Reading a minibinder interface, mutation by mutation

A phenylalanine sits beside a proline at the start of a target helix, with a methionine one turn further along. The target is a GST N-terminal domain-containing protein from Gammaproteobacteria, and a 66-residue minibinder meets it with its second and third helices.

Target sequence: MPTTENLALYHYNACPFCAMTRQALKHFKLNVEQRDIQRHRPYRQQLVKGGGRAQVPCLRIEHDNGRVEWLYESRDIIDYLRDVSRAAA

Starting binder: SPRAAAEVRRLAAEVRRHYRKNPVALRFLALFLRVHFPGGIERATPEGVRQLRRNINNMRVVFDNE

Folding the sequences together gives this model.
């Protein structure tokens, strides 16, 4: 079971790029926490404060050294998730 | 713009042909078109075309790597 505890996906349901990213999680069989910014206002505040804007999808990555990365582009997010899936094999 | 609308139609047709036997993929295309072109494809902008291309690239990663 690959570990993804350091990852969180900021999204909302009707966003097509978010929907594709969530489908990528299913395809790669990754269990990543999904933070719906339209249902839970504190998640939107986290996204703006940490990443700089309310744009989704955004993947929050907590690195081993404690540094937090905010990855915004859906293609870059999907590529990252593919790499995570392959490394866990 | 008429040029952008023509390109959206071309890209959508290409996606439909490529995924003709994949109804899940076709539903994701339909969702994209509904949300990103709510006034219809005829109102497409060059940015809308760029976003559609991004979505198509995402679809290839998810649905083509079988």
């Amino acid at each position: 079971m690959p570990t993804t505890e350091n990852l969180a996906l900021y999204h909302y349901n009707a966003c097509p790029f978010c929907a594709m990213t969530r489908q990528a999680l299913k395809h790669f069989k990754l269990n990543v926490e999904q933070r719906d910014i339209q249902r839970h206002r504190p998640y939107r505040q986290q996204l703006v404060k940490g990443g700089g804007r309310a744009q989704v999808p955004c993947l929050r990555i907590e690195h081993d050294n404690g540094r937090v990365e905010w990855l915004y582009e859906s293609r870059d997010i999907i590529d990252y998730l593919r790499d995570v899936s392959r490394a866990a094999a | 713009s008429p040029r952008a609308a023509a390109e959206v139609r071309r890209l959508a047709a290409e996606v439909r042909r490529h995924y003709r036997k994949n109804p899940v993929a076709l539903r994701f295309l339909a969702l994209f078109l509904r949300v990103h072109f709510p006034g219809g494809i005829e109102r497409a902008t060059p940015e809308g075309v760029r976003q559609l291309r991004r979505n198509i690239n995402n679809m290839r990663v998810v649905f083509d790597n079988e």

Structures and binding effects here are a computer model's presumably sensible estimates, not measurements. Each design is compared with the parent, the best design so far, and its mutations are carried forward only if it becomes the new parent.

What happens when the binder combines phenylalanine 32 to valine with asparagine 55 to leucine?

Prediction: The effect is strongly negative. In the parent, Phe32 on helix 2 rests against target Pro16 and Phe17, while Asn55 on helix 3 only grazes target Phe17 and Met20. The new design cannot be placed reliably on the target, and neither mutation can be blamed alone.

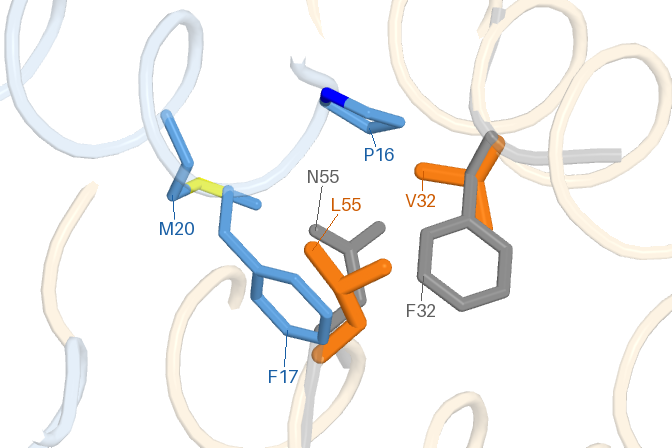
Phenylalanine 32 to valine and asparagine 55 to leucine, with old side chains gray, new ones orange, and target Pro16, Phe17 and Met20 blue. Here and below, any dashes link polar atoms that lie close in one sampled model; some don't hold up in repeat predictions, and the text doesn't count them.

How about phenylalanine 32 to tyrosine?

Prediction: This is strongly deleterious, and no dependable binding arrangement emerges. Tyrosine adds only a hydroxyl, which may lack room or a hydrogen-bonding partner beside the target's nonpolar Pro16 and Phe17.

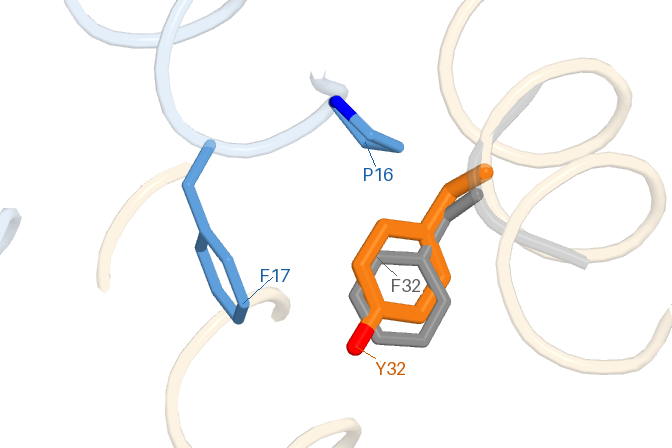
Phenylalanine 32 to tyrosine, overlaid on the parent's pose beside target Pro16 and Phe17.

What does phenylalanine 28 to leucine do on helix 2?

Prediction: It has a large positive effect, and this design becomes the parent. Leucine touches the same target residues as the ring: Ala19, Met20 and Gln23. Around it, binder Val24 reaches target Gln23, and binder Phe32 shifts from target Phe17 to Met20. The smaller side chain plausibly lets the helix settle more comfortably.

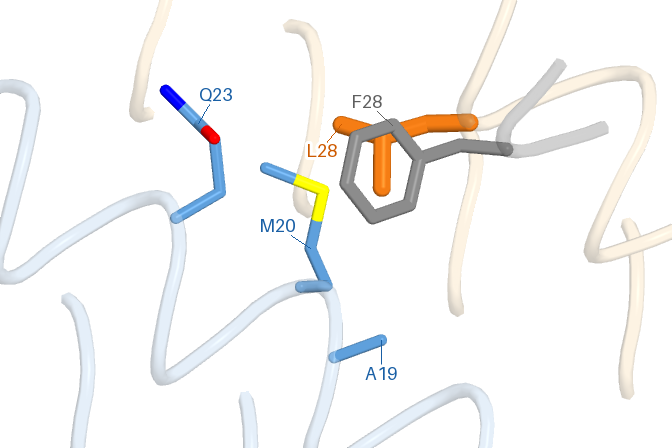
Phenylalanine 28 to leucine, with target Ala19, Met20 and Gln23.

What follows from pairing asparagine 57 to glutamate with glutamate 66 to aspartate?

Prediction: The pair is beneficial, and both mutations carry forward. Binder Asn57 has no steady partner, whereas Glu57 forms a salt bridge from helix 3 to target Arg75. At the binder's tail, the shorter Asp66 gives up a hydrogen bond to target His27. The charge pairing is a likely contributor, though it is not tested alone.

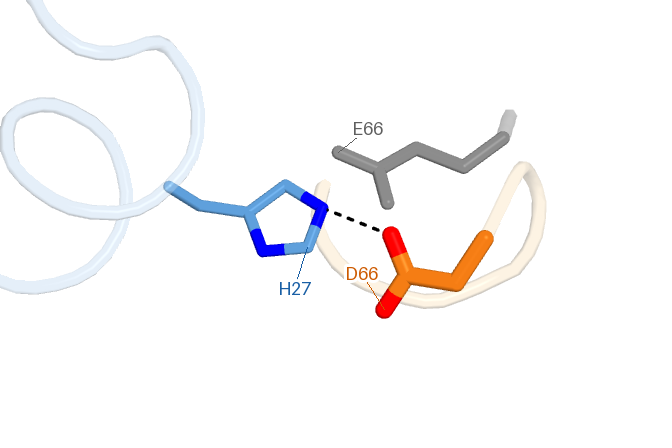
Glutamate 66 to aspartate, with target His27.

How does phenylalanine 63 to isoleucine fare near the end of helix 3?

Prediction: The mutation is strongly deleterious. The parent's ring lies against target Gln23, and with isoleucine the binder finds no convincing placement. A branched side chain may be a poor substitute for that flat surface.

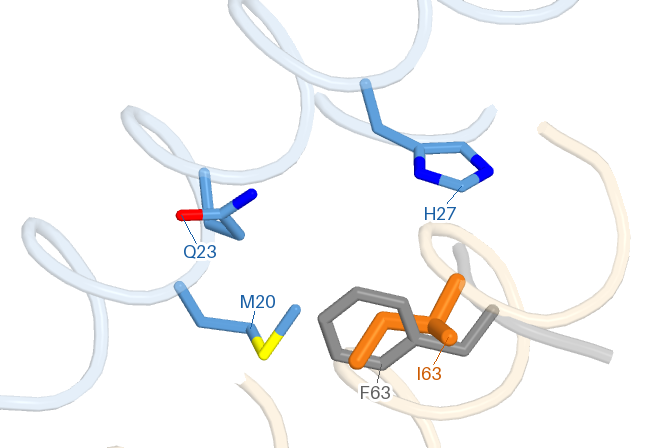
Phenylalanine 63 to isoleucine, overlaid on the parent's pose near target Met20, Gln23 and His27.

What would you expect from asparagine 58 to methionine on helix 3?

Prediction: A large negative effect follows. Binder Asn58 touches target Met20 and Ile78 and hydrogen-bonds to Ser74. Methionine contacts all three but loses the bond, suggesting that this spot favors a short polar group.

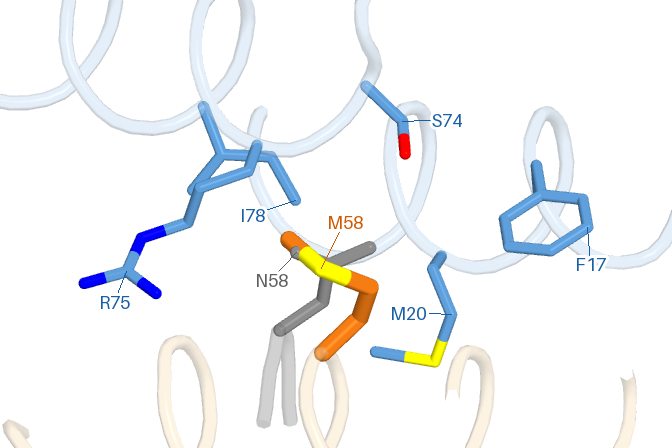
Asparagine 58 to methionine, with target Met20, Ser74 and Ile78.

And next door, methionine 59 to phenylalanine?

Prediction: This one is neutral, so the parent stays. Either side chain leans on target Met20, and contacts gained elsewhere appear to offset those lost.

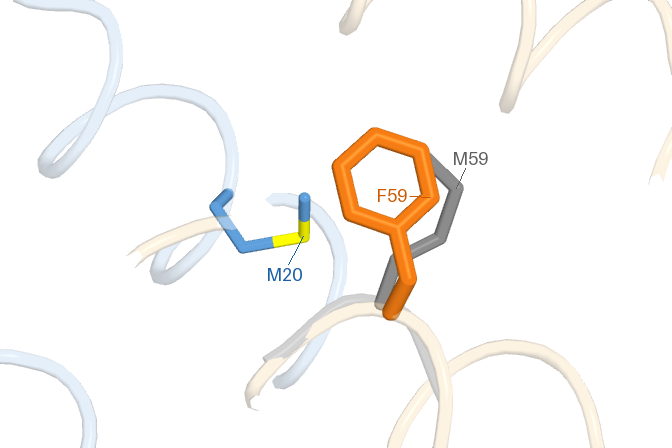
Methionine 59 to phenylalanine, with target Met20.

Further along helix 3, what comes of valine 62 to isoleucine?

Prediction: The effect is strongly negative. Binder Val62 nestles among target Met20, Ala24, His27 and Ile78. Isoleucine keeps these and adds target Gln23, but binder Asn55 loses a hydrogen bond to the backbone of target Pro16. Even one extra carbon may nudge the helix out of position.

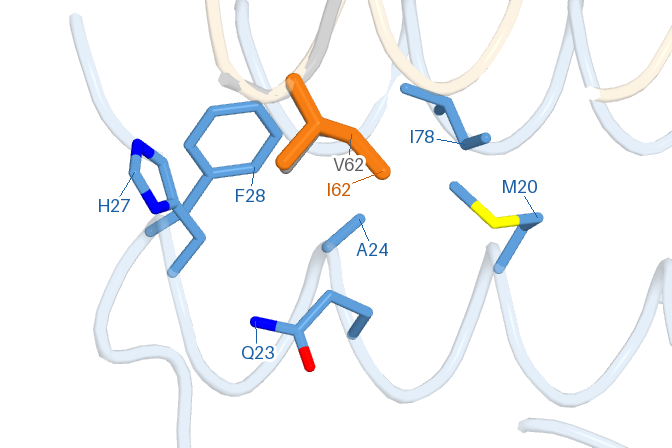
Valine 62 to isoleucine, with target Met20, Ala24, His27 and Ile78.

Back on helix 2, what about phenylalanine 32 to arginine?

Prediction: Arginine is strongly deleterious. The parent's ring covers target Pro16 and Met20, and the mutant has no reliable docked position. Burying a charge against those nonpolar residues is probably costly.

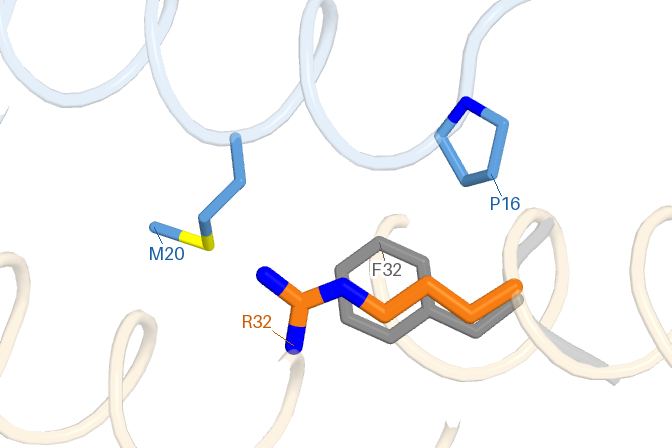
Phenylalanine 32 to arginine, overlaid on the parent's pose beside target Pro16 and Met20.

What if histidine 36 to tyrosine accompanies glutamine 51 to methionine?

Prediction: Together they are neutral, and neither is kept. On helix 2, binder His36 touches target Pro16 and Phe17, while tyrosine touches only the proline. On helix 3, methionine takes over glutamine's contact with target Phe17, leaving much the same surface covered.

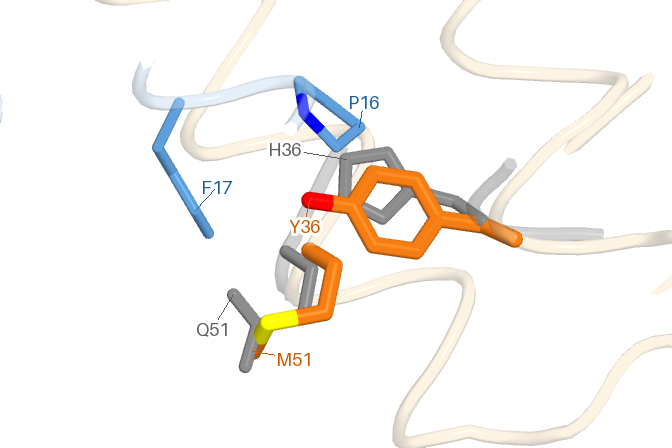
Histidine 36 to tyrosine and glutamine 51 to methionine, with target Pro16 and Phe17.

How do leucine 28 to isoleucine and asparagine 58 to glutamate act together?

Prediction: Their joint effect is large and negative. Binder Ile28 loses leucine's contact with target Gln23. Binder Glu58 still meets target Met20 but loses Ile78 and the hydrogen bond to Ser74. Either mutation could be responsible.

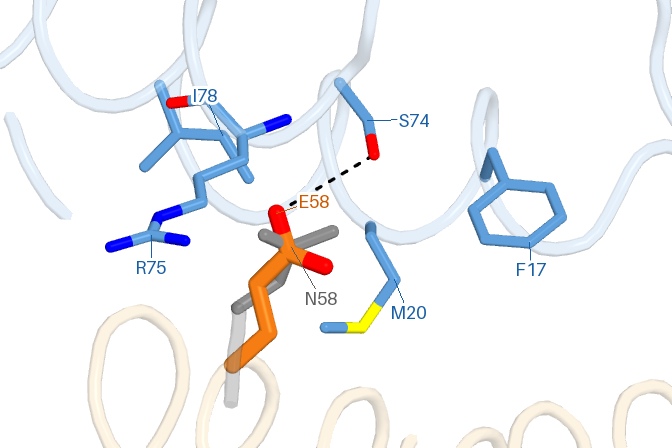
Asparagine 58 to glutamate, with target Met20, Ser74 and Ile78.

What does leucine 31 to proline do within helix 2?

Prediction: It makes little difference, and the parent stands. Binder Leu31 only brushes target Ala19, and proline makes no lasting contact. Proline usually strains a helix, and the contacts do not explain why it is tolerated here.

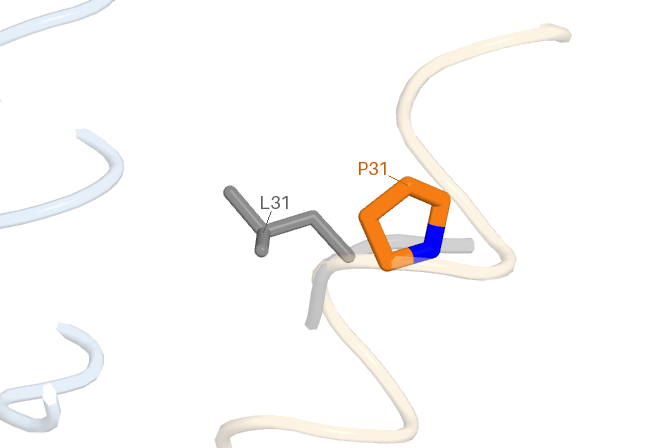
Leucine 31 to proline, with the parent overlaid on the new pose and no target residue close enough to draw.

What about glutamine 51 to valine?

Prediction: Valine is strongly deleterious. It still touches target Phe17, but binder His36 and Arg54 both lose that ring, and Arg54 also loses its salt bridge to target Glu73. Since methionine is tolerated in an earlier pair, a short, branched side chain may be what unsettles these neighbors.

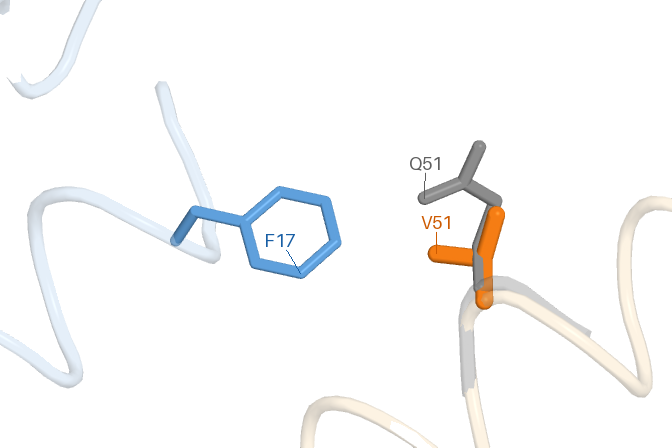
Glutamine 51 to valine, with target Phe17.

Where does phenylalanine 32 to proline, together with aspartate 66 to glutamate, leave the design?

Prediction: The net effect is negative. Proline keeps the ring's contacts with target Pro16 and Met20, while the binder's tail drifts from the edge of target His27 to that of Arg86. Binder Asn55 loses its hydrogen bond to the target backbone. Distortion of helix 2 is possible, but the two mutations cannot be separated.

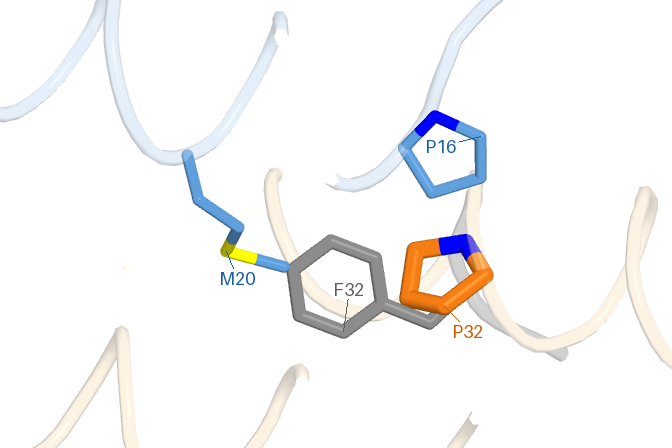
Phenylalanine 32 to proline, with target Pro16 and Met20.

How does valine 62 to methionine compare with the parent?

Prediction: It is strongly deleterious. The longer side chain gains target Gln23 but loses Ile78 and the backbone hydrogen bond to target His27, while binder Phe63 comes off Gln23. As with isoleucine, the space seems too tight.

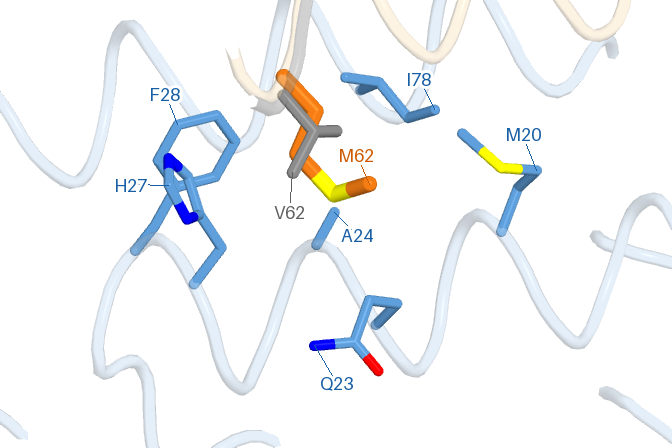
Valine 62 to methionine, with target Gln23, His27 and Ile78.

What results from valine 62 to leucine plus phenylalanine 63 to alanine?

Prediction: The effect is strongly negative, leaving no trustworthy model of the complex. Leucine adds bulk where valine meets target Ala24 and Ile78, and alanine removes the ring from target Gln23. Both may contribute.

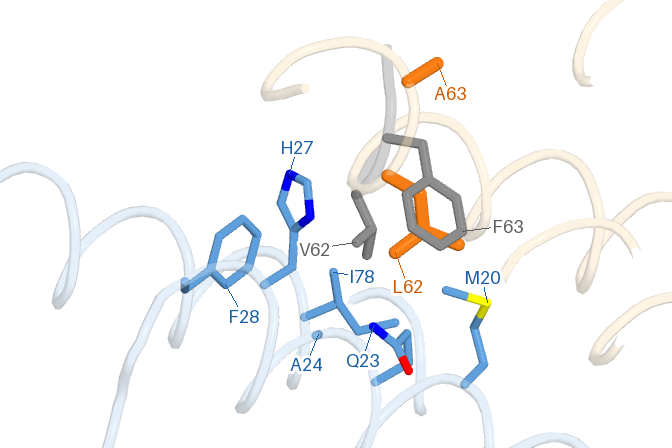
Valine 62 to leucine and phenylalanine 63 to alanine, overlaid on the parent's pose near target Gln23, Ala24 and Ile78.

What happens with asparagine 55 to phenylalanine?

Prediction: The mutation is beneficial and gives a new parent. Binder Asn55 touches target Phe17 and Met20 and hydrogen-bonds to the backbone of Pro16. Phenylalanine gives up the bond and lies against all three. Covering this nonpolar patch with a ring appears to be worth more than the polar contact.

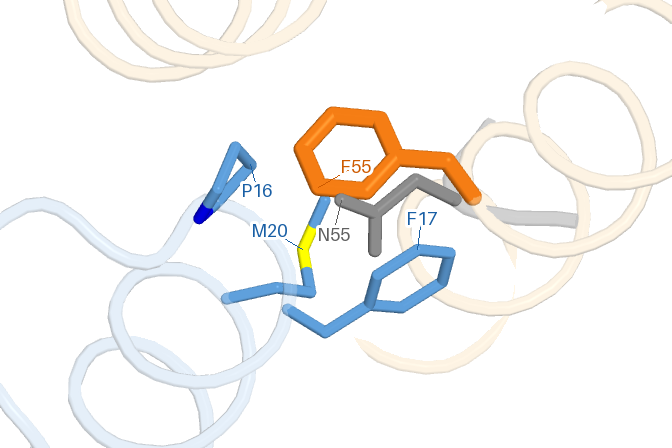
Asparagine 55 to phenylalanine, with target Pro16, Phe17 and Met20.

This last design is the best overall, and its predicted advantage over the start is large. It carries phenylalanine 28 to leucine, asparagine 55 to phenylalanine, asparagine 57 to glutamate and glutamate 66 to aspartate.

Final binder: SPRAAAEVRRLAAEVRRHYRKNPVALRLLALFLRVHFPGGIERATPEGVRQLRRFIENMRVVFDND

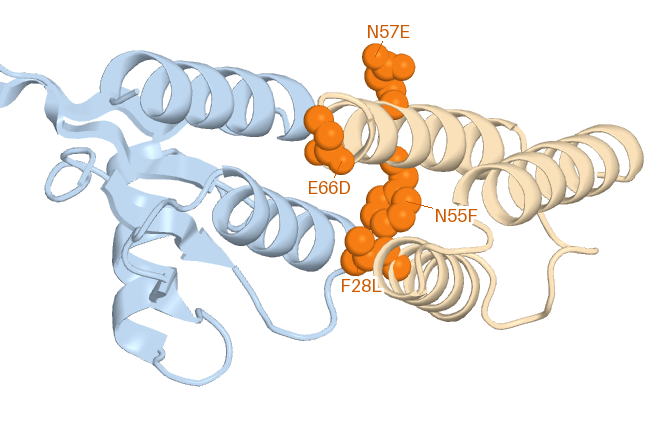
The final complex, with the target pale blue, the binder pale orange and the side chains that differ from the start as orange spheres.

So what does this target want from a binder? The predictions favor nonpolar cover over target Pro16, Phe17 and Met20, supplied by binder Phe32 and Phe55, with Leu28 alongside. They favor a small Val62 against target Ala24, His27 and Ile78, and the ring of binder Phe63 against target Gln23. Among polar contacts, they favor binder Asn58 bonded to target Ser74 and probably binder Glu57 paired with target Arg75.

Binder positions 31, 36 and 59 look more forgiving of the substitutions tried. The predictions argue against a hydroxyl or positive charge at 32, valine at 51, replacing Asn58 or Phe63, and side chains larger than valine at 62.